Biochemist: What surface does the binder cover on this target, a SpoU-type tRNA/rRNA methyltransferase domain protein from Pyrodictiaceae? Here are the sequences.

Target: MRPKIVVVFYHPKDPANVEDMKRIVEDFGGDLLIIPRKGVLEDHPNAVSFEEAVSRIRSCEKILLETYGFNRLDEIDLECSRCIAIIVGAEDYGVPQTVGEKFSPDVVARIPMAVEGMSYNVVSTVVMALAEIVYKCRST

Starting minibinder: QNVVLANFIIRDGDYTEFVLDAKDPEQAKYILKYFSRYAEVEEEVEVDDDDDEEDVEEWLEELDEDDKDDKDDDVVFEVFLRIRL

In silico complex, binder last:
Amino acid sequence: MRPKIVVVFYHPKDPANVEDMKRIVEDFGGDLLIIPRKGVLEDHPNAVSFEEAVSRIRSCEKILLETYGFNRLDEIDLECSRCIAIIVGAEDYGVPQTVGEKFSPDVVARIPMAVEGMSYNVVSTVVMALAEIVYKCRST
Amino acid sequence: QNVVLANFIIRDGDYTEFVLDAKDPEQAKYILKYFSRYAEVEEEVEVDDDDDEEDVEEWLEELDEDDKDDKDDDVVFEVFLRIRL
Repeated sequence: MRPKIVVVFYHPKDPANVEDMKRIVEDFGGDLLIIPRKGVLEDHPNAVSFEEAVSRIRSCEKILLETYGFNRLDEIDLECSRCIAIIVGAEDYGVPQTVGEKFSPDVVARIPMAVEGMSYNVVSTVVMALAEIVYKCRST
Repeated sequence: QNVVLANFIIRDGDYTEFVLDAKDPEQAKYILKYFSRYAEVEEEVEVDDDDDEEDVEEWLEELDEDDKDDKDDDVVFEVFLRIRL
């Protein structure tokens, strides 16, 4: 059984990242939701309000991907019988903790970085998360 | 500068291939190791990540020697992933 996947992109800055994200998420058969920041991509077809995004993912297992996440993504258990929502944040400031709490995430997870000073761009984090979900849910 | 990018995605039937470009050989090796469980799953269903890891590791070792002498920021260490949807 393959879970339905929803990706919530909070406050994207760069339209190129949004288009890359849309292509990747749709290739996995998922839906992309964008919560735009003021003055950026507010008219994008995938743009929704914060409240609408929360409503759309209410019944999903919600994973917030952030460097402050307590759990490593590769070490968490997933509820593969539900839809799975992946929440990622702005290229420049991520998902601030106070904002992240408003999503009511079931898990706040990180993808470890081996090299100090390096980072994953937001598209790369979603690629790695989608791959992990496919792997973890392959047996259910 | 020091950012892992998802630069290349190819859909091939039921598989989607990703290229994650790390500008550091140790980060590239870590990404490959992080996905080692994919290698085992894809090997059961046509993934050669152990073979790819060996090939990538050899390639990374050659680039690592050049990188130390060259200081070339354009050198890219690519991790190829194939995931069945």

Structural biologist: A patch of helices and neighbouring loops, with both nonpolar and charged side chains. Every structure and binding outcome here is computed by a prediction model, not measured.

Biochemist: Take L5T, in the binder's first strand. The starting design has no reliable placement, so L5 has no contacts to assign. Is the mutant a predicted upgrade or downgrade?

Structural biologist: An upgrade, and it becomes the running best. The binder settles with T5 against target N121. A small, polar side chain may suit that amide better than leucine does.

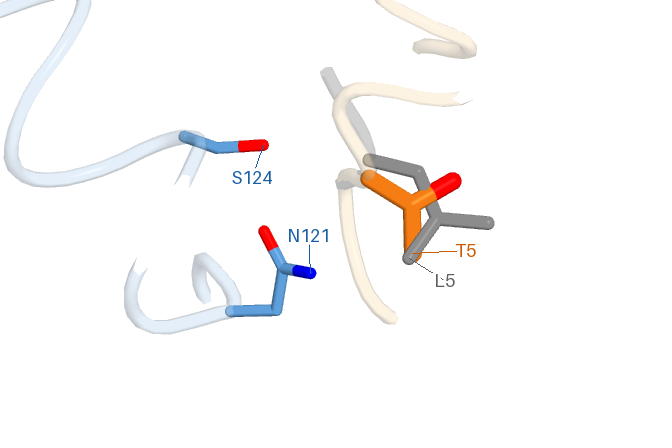
L5T near target N121 and S124, with the old side chain gray, the new one orange and target residues blue. Throughout, dashed lines are the polar contacts of just the one model drawn; only those that persist from model to model count as bonds in the text.

Biochemist: Binder V4 lies against target Y120, its backbone hydrogen-bonding to S119, N121 and S124. Y30, in the binder's first helix, touches P112 and A114. Is predicted binding lower or higher after V4I and Y30F?

Structural biologist: Lower, and the placement becomes uncertain. Both substitutions are conservative, and the contacts don't explain the loss.

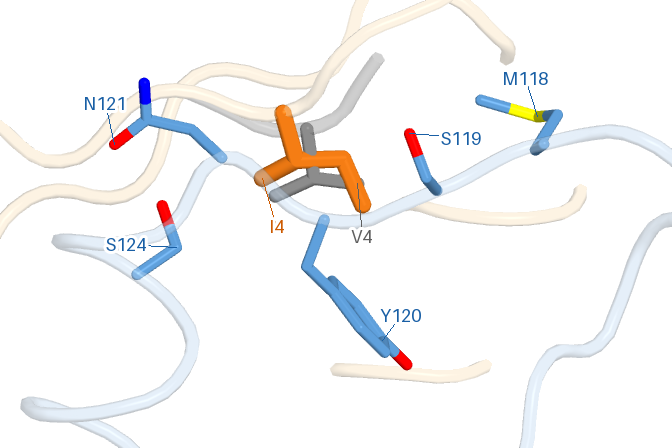
V4I beside target M118, S119, Y120, N121 and S124.

Biochemist: Binder loop residue N2 touches target M118 and pairs backbones with S119. R37, in the helix, salt-bridges to E132 and touches Y135. Does N2Q with R37M gain or lose predicted affinity?

Structural biologist: It loses affinity, and no clear pose emerges. Methionine cannot form that salt bridge, though N2Q may contribute too.

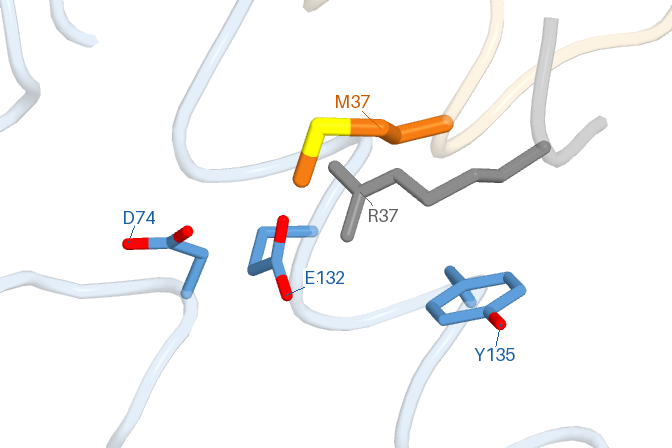
R37M overlaid on the earlier pose, near target D74, E132 and Y135.

Biochemist: What about R11K with L20T? Binder R11, in a loop, salt-bridges to target D27, and L20, in the second strand, rests on S124. Upgrade or downgrade?

Structural biologist: A large predicted downgrade, with no dependable pose. Lysine keeps the charge but changes the hydrogen-bonding geometry, and threonine offers less nonpolar surface. Either could matter.

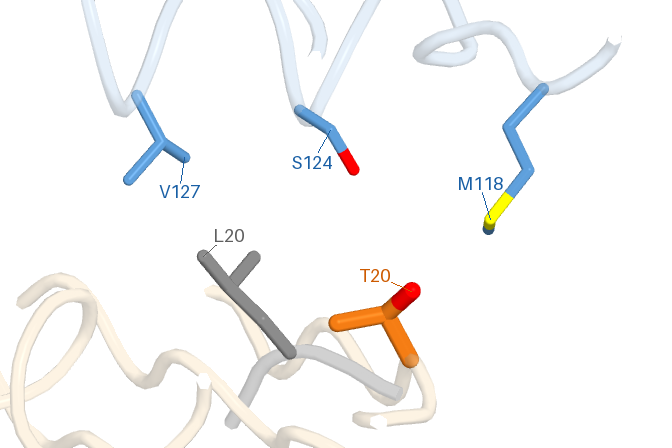
L20T overlaid on the earlier pose, near target M118, S124 and V127.

Biochemist: N2M, T5H and Y34I come together. N2 meets target M118 and S119, and T5 meets N121. Binder Y34, in the helix, lies on M128 and hydrogen-bonds to its backbone and to E132. Lower or higher?

Structural biologist: Predicted binding is far lower, and the binder finds no settled position. Isoleucine cannot make tyrosine's side-chain hydrogen bonds, but the three effects aren't separable.

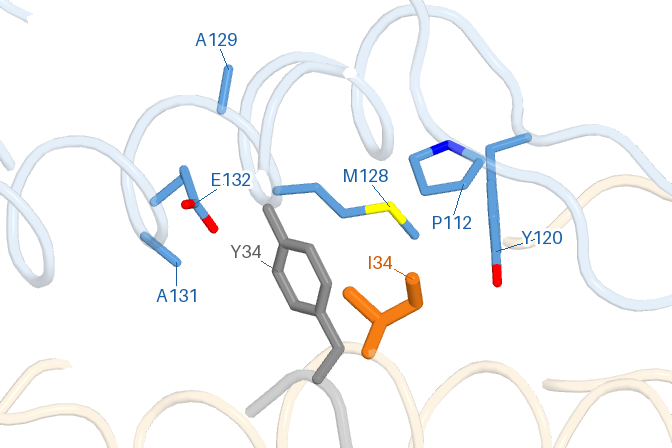
Y34I among target P112, Y120, M128, A131 and E132.

Biochemist: Consider N2L with I9A. N2 still meets target M118 and S119, while I9, in the binder's first strand, leans on R23. Is affinity gained or lost?

Structural biologist: Lost, the model predicts, along with a definite pose. Alanine may be too short to cover the arginine's nonpolar stem, though N2L could also be responsible.

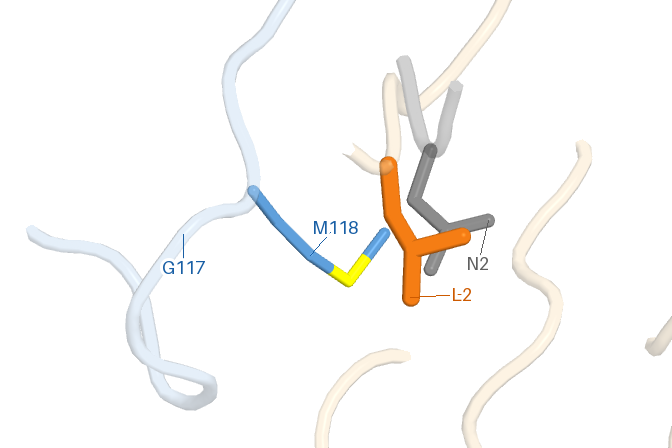
N2L beside target G117 and M118.

Biochemist: In the binder's strands, A6 sits against target V123 and S124, and T16 hydrogen-bonds to D27. Is A6L with T16D an upgrade or a downgrade?

Structural biologist: A large downgrade in the prediction, with the placement unresolved. Aspartate probably repels D27, and leucine may crowd alanine's spot in this pose.

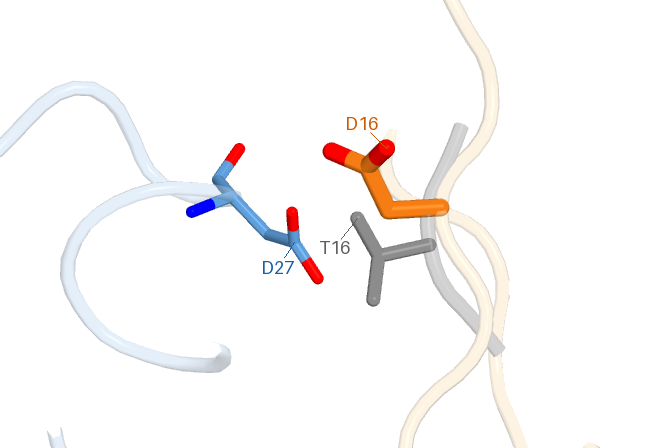
T16D beside target D27.

Biochemist: Now N2P, at that M118 and S119 contact, with N7E, where the binder's first strand has no lasting contact. Is binding lower or higher?

Structural biologist: It is predicted to be lower. Yet P2 keeps both contacts, E7 stays unengaged, and binder F8 gains target R23, I24 and D27. The contacts leave this result unexplained.

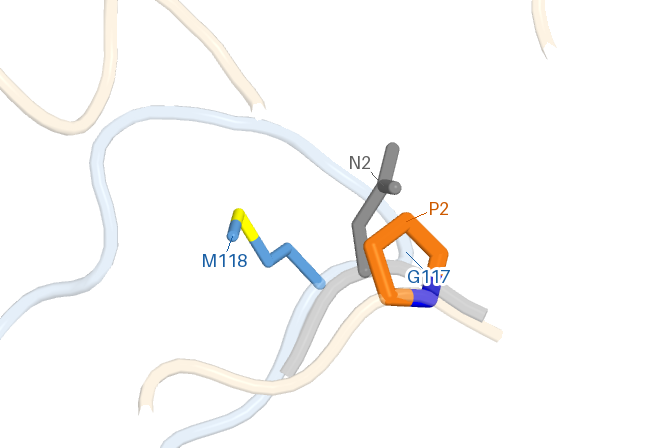
N2P beside target G117 and M118.

Biochemist: R11L comes with L85A. Binder R11 pairs with target D27, and the terminal L85 rests on F28. Does the mutant gain or lose affinity?

Structural biologist: It loses predicted affinity and has no trustworthy pose. Removing a charge partner and trimming a hydrophobic contact could each cost something.

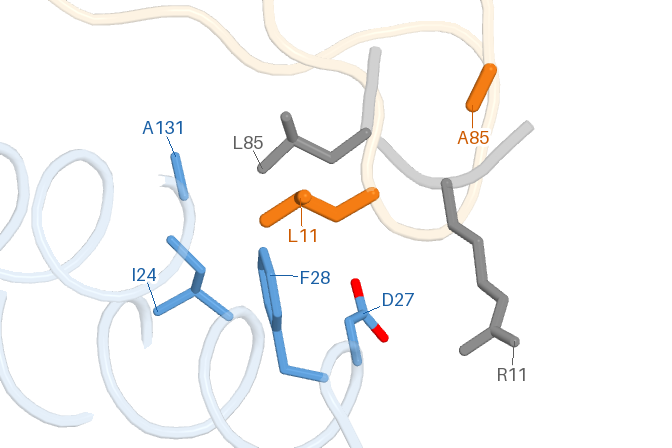
L85A and R11L overlaid on the earlier pose, near target I24, D27, F28 and A131.

Biochemist: And R11E alone, at the same salt bridge to target D27? Upgrade or downgrade?

Structural biologist: A predicted downgrade, again without a firm placement. Acid would face acid, which suggests that R11's pairing with D27 helps hold this pose. The L5T mutant remains the running best.

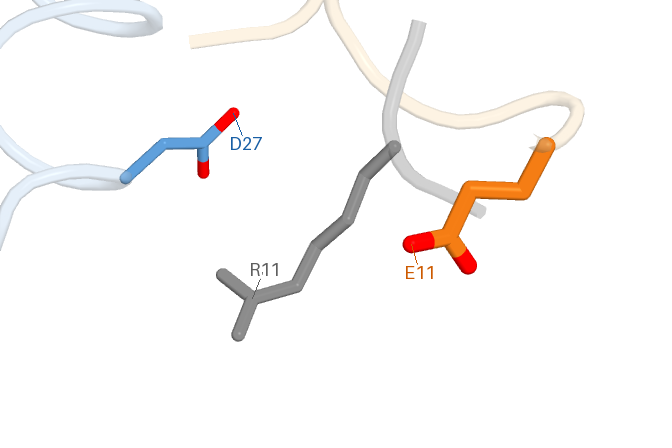
R11E overlaid on the earlier pose, beside target D27.

Biochemist: A6V and I10G are both in the binder's first strand. A6 touches target V123 and S124, and I10 has no consistent contact. Lower or higher?

Structural biologist: Predicted binding is far higher, and both carry forward. Neither new residue holds a steady contact, but the binder shifts. N2 leaves target M118 and S119, and V3 leaves N121, while binder F8 gains F28 and A131, and F18 gains D27. The benefit may come from repositioning those aromatic rings, though I can't credit either substitution alone.

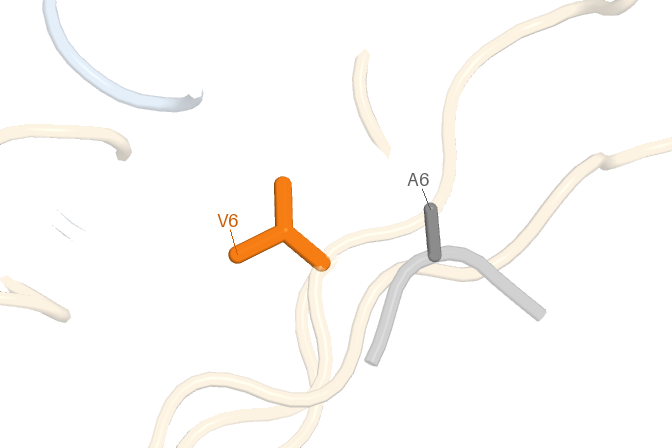
A6V with the old binder overlaid on the new pose, and no target residue close enough to draw.

Biochemist: Then V3S, E17F and Y38L. In the binder's strands, V3 has no stable contact and E17 grazes target R23. Y38, in the helix, touches A131 and Y135 and hydrogen-bonds to E132. Is affinity gained or lost?

Structural biologist: Gained, by prediction, so all three join the running best. S3 stays unengaged, F17 makes a backbone hydrogen bond to R23, and L38 fits against A131, E132 and Y135. Binder Y34 makes a hydrogen bond to E132, while Y30 loses M113. Leucine may supply enough packing, with Y34 satisfying the acid.

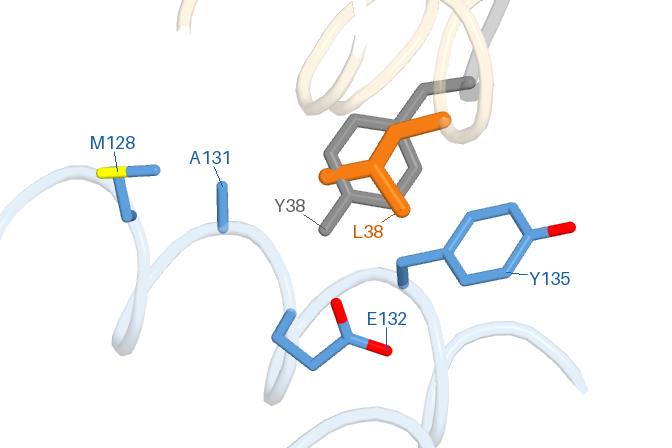
Y38L among target M128, A131, E132 and Y135.

Biochemist: Binder F18, in the second strand, contacts target R23, I24, D27, F28 and V127. F35, in the helix, covers V127, M128 and A131. Is F18D with F35Y an upgrade or a downgrade?

Structural biologist: A large predicted downgrade, leaving no convincing pose. Both put polar groups against largely hydrophobic surface, where shedding water is probably costly, and the aspartate would also neighbour D27.

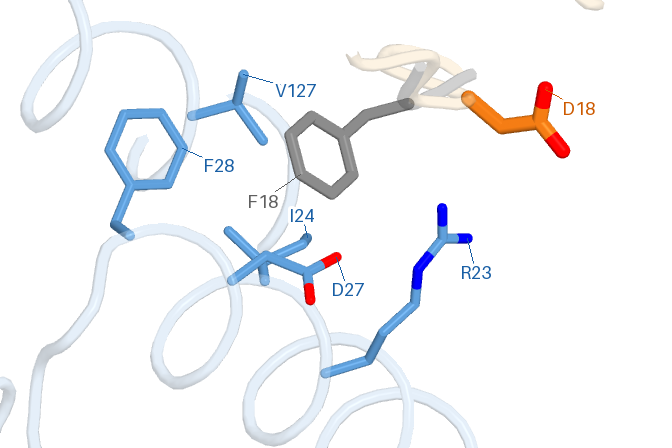
F18D overlaid on the earlier pose, among target R23, I24, D27, F28 and V127.

Biochemist: F35N alters that same ring, together with R84E, whose loop backbone hydrogen-bonds to target R2. Is binding lower or higher?

Structural biologist: Far lower, as modelled. E84 keeps that bond and adds a salt bridge to R138, but N35 only brushes M128 and A131. The binder shifts, with V4 returning to S119, Y120 and N121, F8 leaving F28 and A131, and F17 releasing R23. The new salt bridge apparently cannot offset the lost hydrophobic packing.

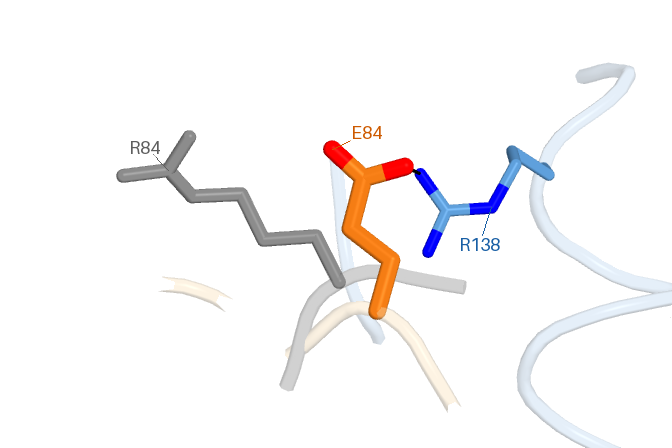
R84E beside target R138.

Biochemist: R11K returns, with Y34W. Binder R11 now only skims target E26 and D27. Y34 lies on I111 and M128, hydrogen-bonding to E132 and the M128 backbone. Does the mutant gain or lose affinity?

Structural biologist: It gains predicted affinity and becomes the running best. K11 makes no lasting contact. W34 keeps I111, M128 and the backbone bond, and also packs against L73, D74 and E132. Binder K23 gains a hydrogen bond to S119, and I31 reaches M128. The larger ring plausibly fills more space while still donating a hydrogen bond. Position 11 probably matters less since the shift, though neither substitution is isolated.

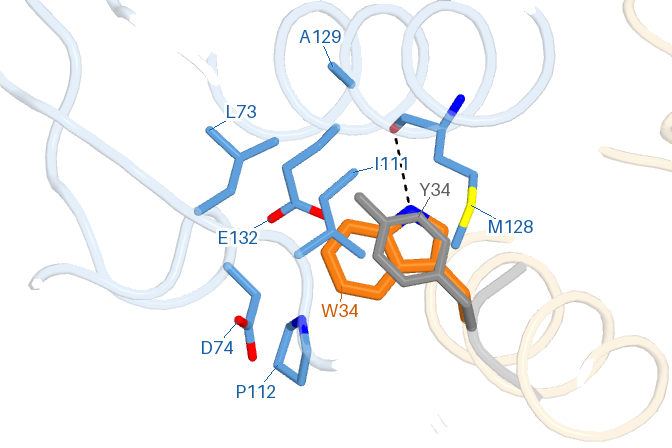
Y34W among target L73, D74, I111, M128 and E132.

Biochemist: In the binder's helix, Q27 hydrogen-bonds to the backbone of target M118 and S119 and touches Y120. L38 rests on A131 and Y135. Is Q27F with L38M an upgrade or a downgrade?

Structural biologist: A large predicted downgrade, with no secure placement. Phenylalanine cannot replace glutamine's hydrogen bonds, and flexible methionine may fit less snugly than leucine.

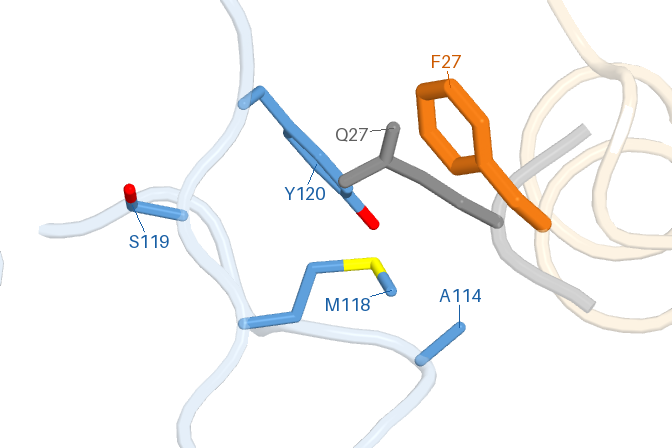
Q27F near target A114, M118, S119 and Y120.

Biochemist: Which design is best overall?

Structural biologist: The one carrying V3S, L5T, A6V, I10G, R11K, E17F, Y34W and Y38L. Its interface is confidently modelled, and its predicted binding is far better than the start's.

Final sequence: QNSVTVNFIGKDGDYTFFVLDAKDPEQAKYILKWFSRLAEVEEEVEVDDDDDEEDVEEWLEELDEDDKDDKDDDVVFEVFLRIRL

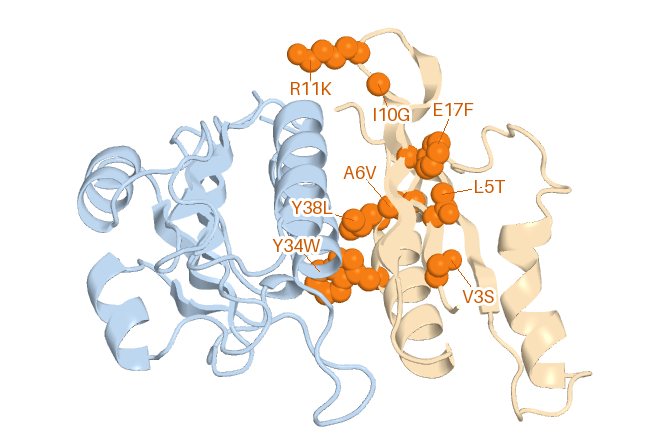
The final complex, with the target pale blue, the binder pale orange and side chains that differ from the start as orange spheres.

Biochemist: So what does this target want from a binder?

Structural biologist: The predictions favor a hydrophobic centre, with binder F8, F18 and F35 covering target I24, F28, V127, M128 and A131, flanked by L20 and I31. They favor a large aromatic hydrogen-bond donor at binder position 34, between target L73, I111 and M128, and leucine at 38 against Y135.

Around that centre, the favored design has polar partners: binder Q27 and K23 for the target's M118 and S119 loop, R37 for E132, and E44 for R138. Most substitutions come in groups, so individual preferences are inferences. The predictions argue against polar replacements at binder 18 and 35, acids facing target D27, and side chains at 27 or 34 that cannot hydrogen-bond to the target's backbone.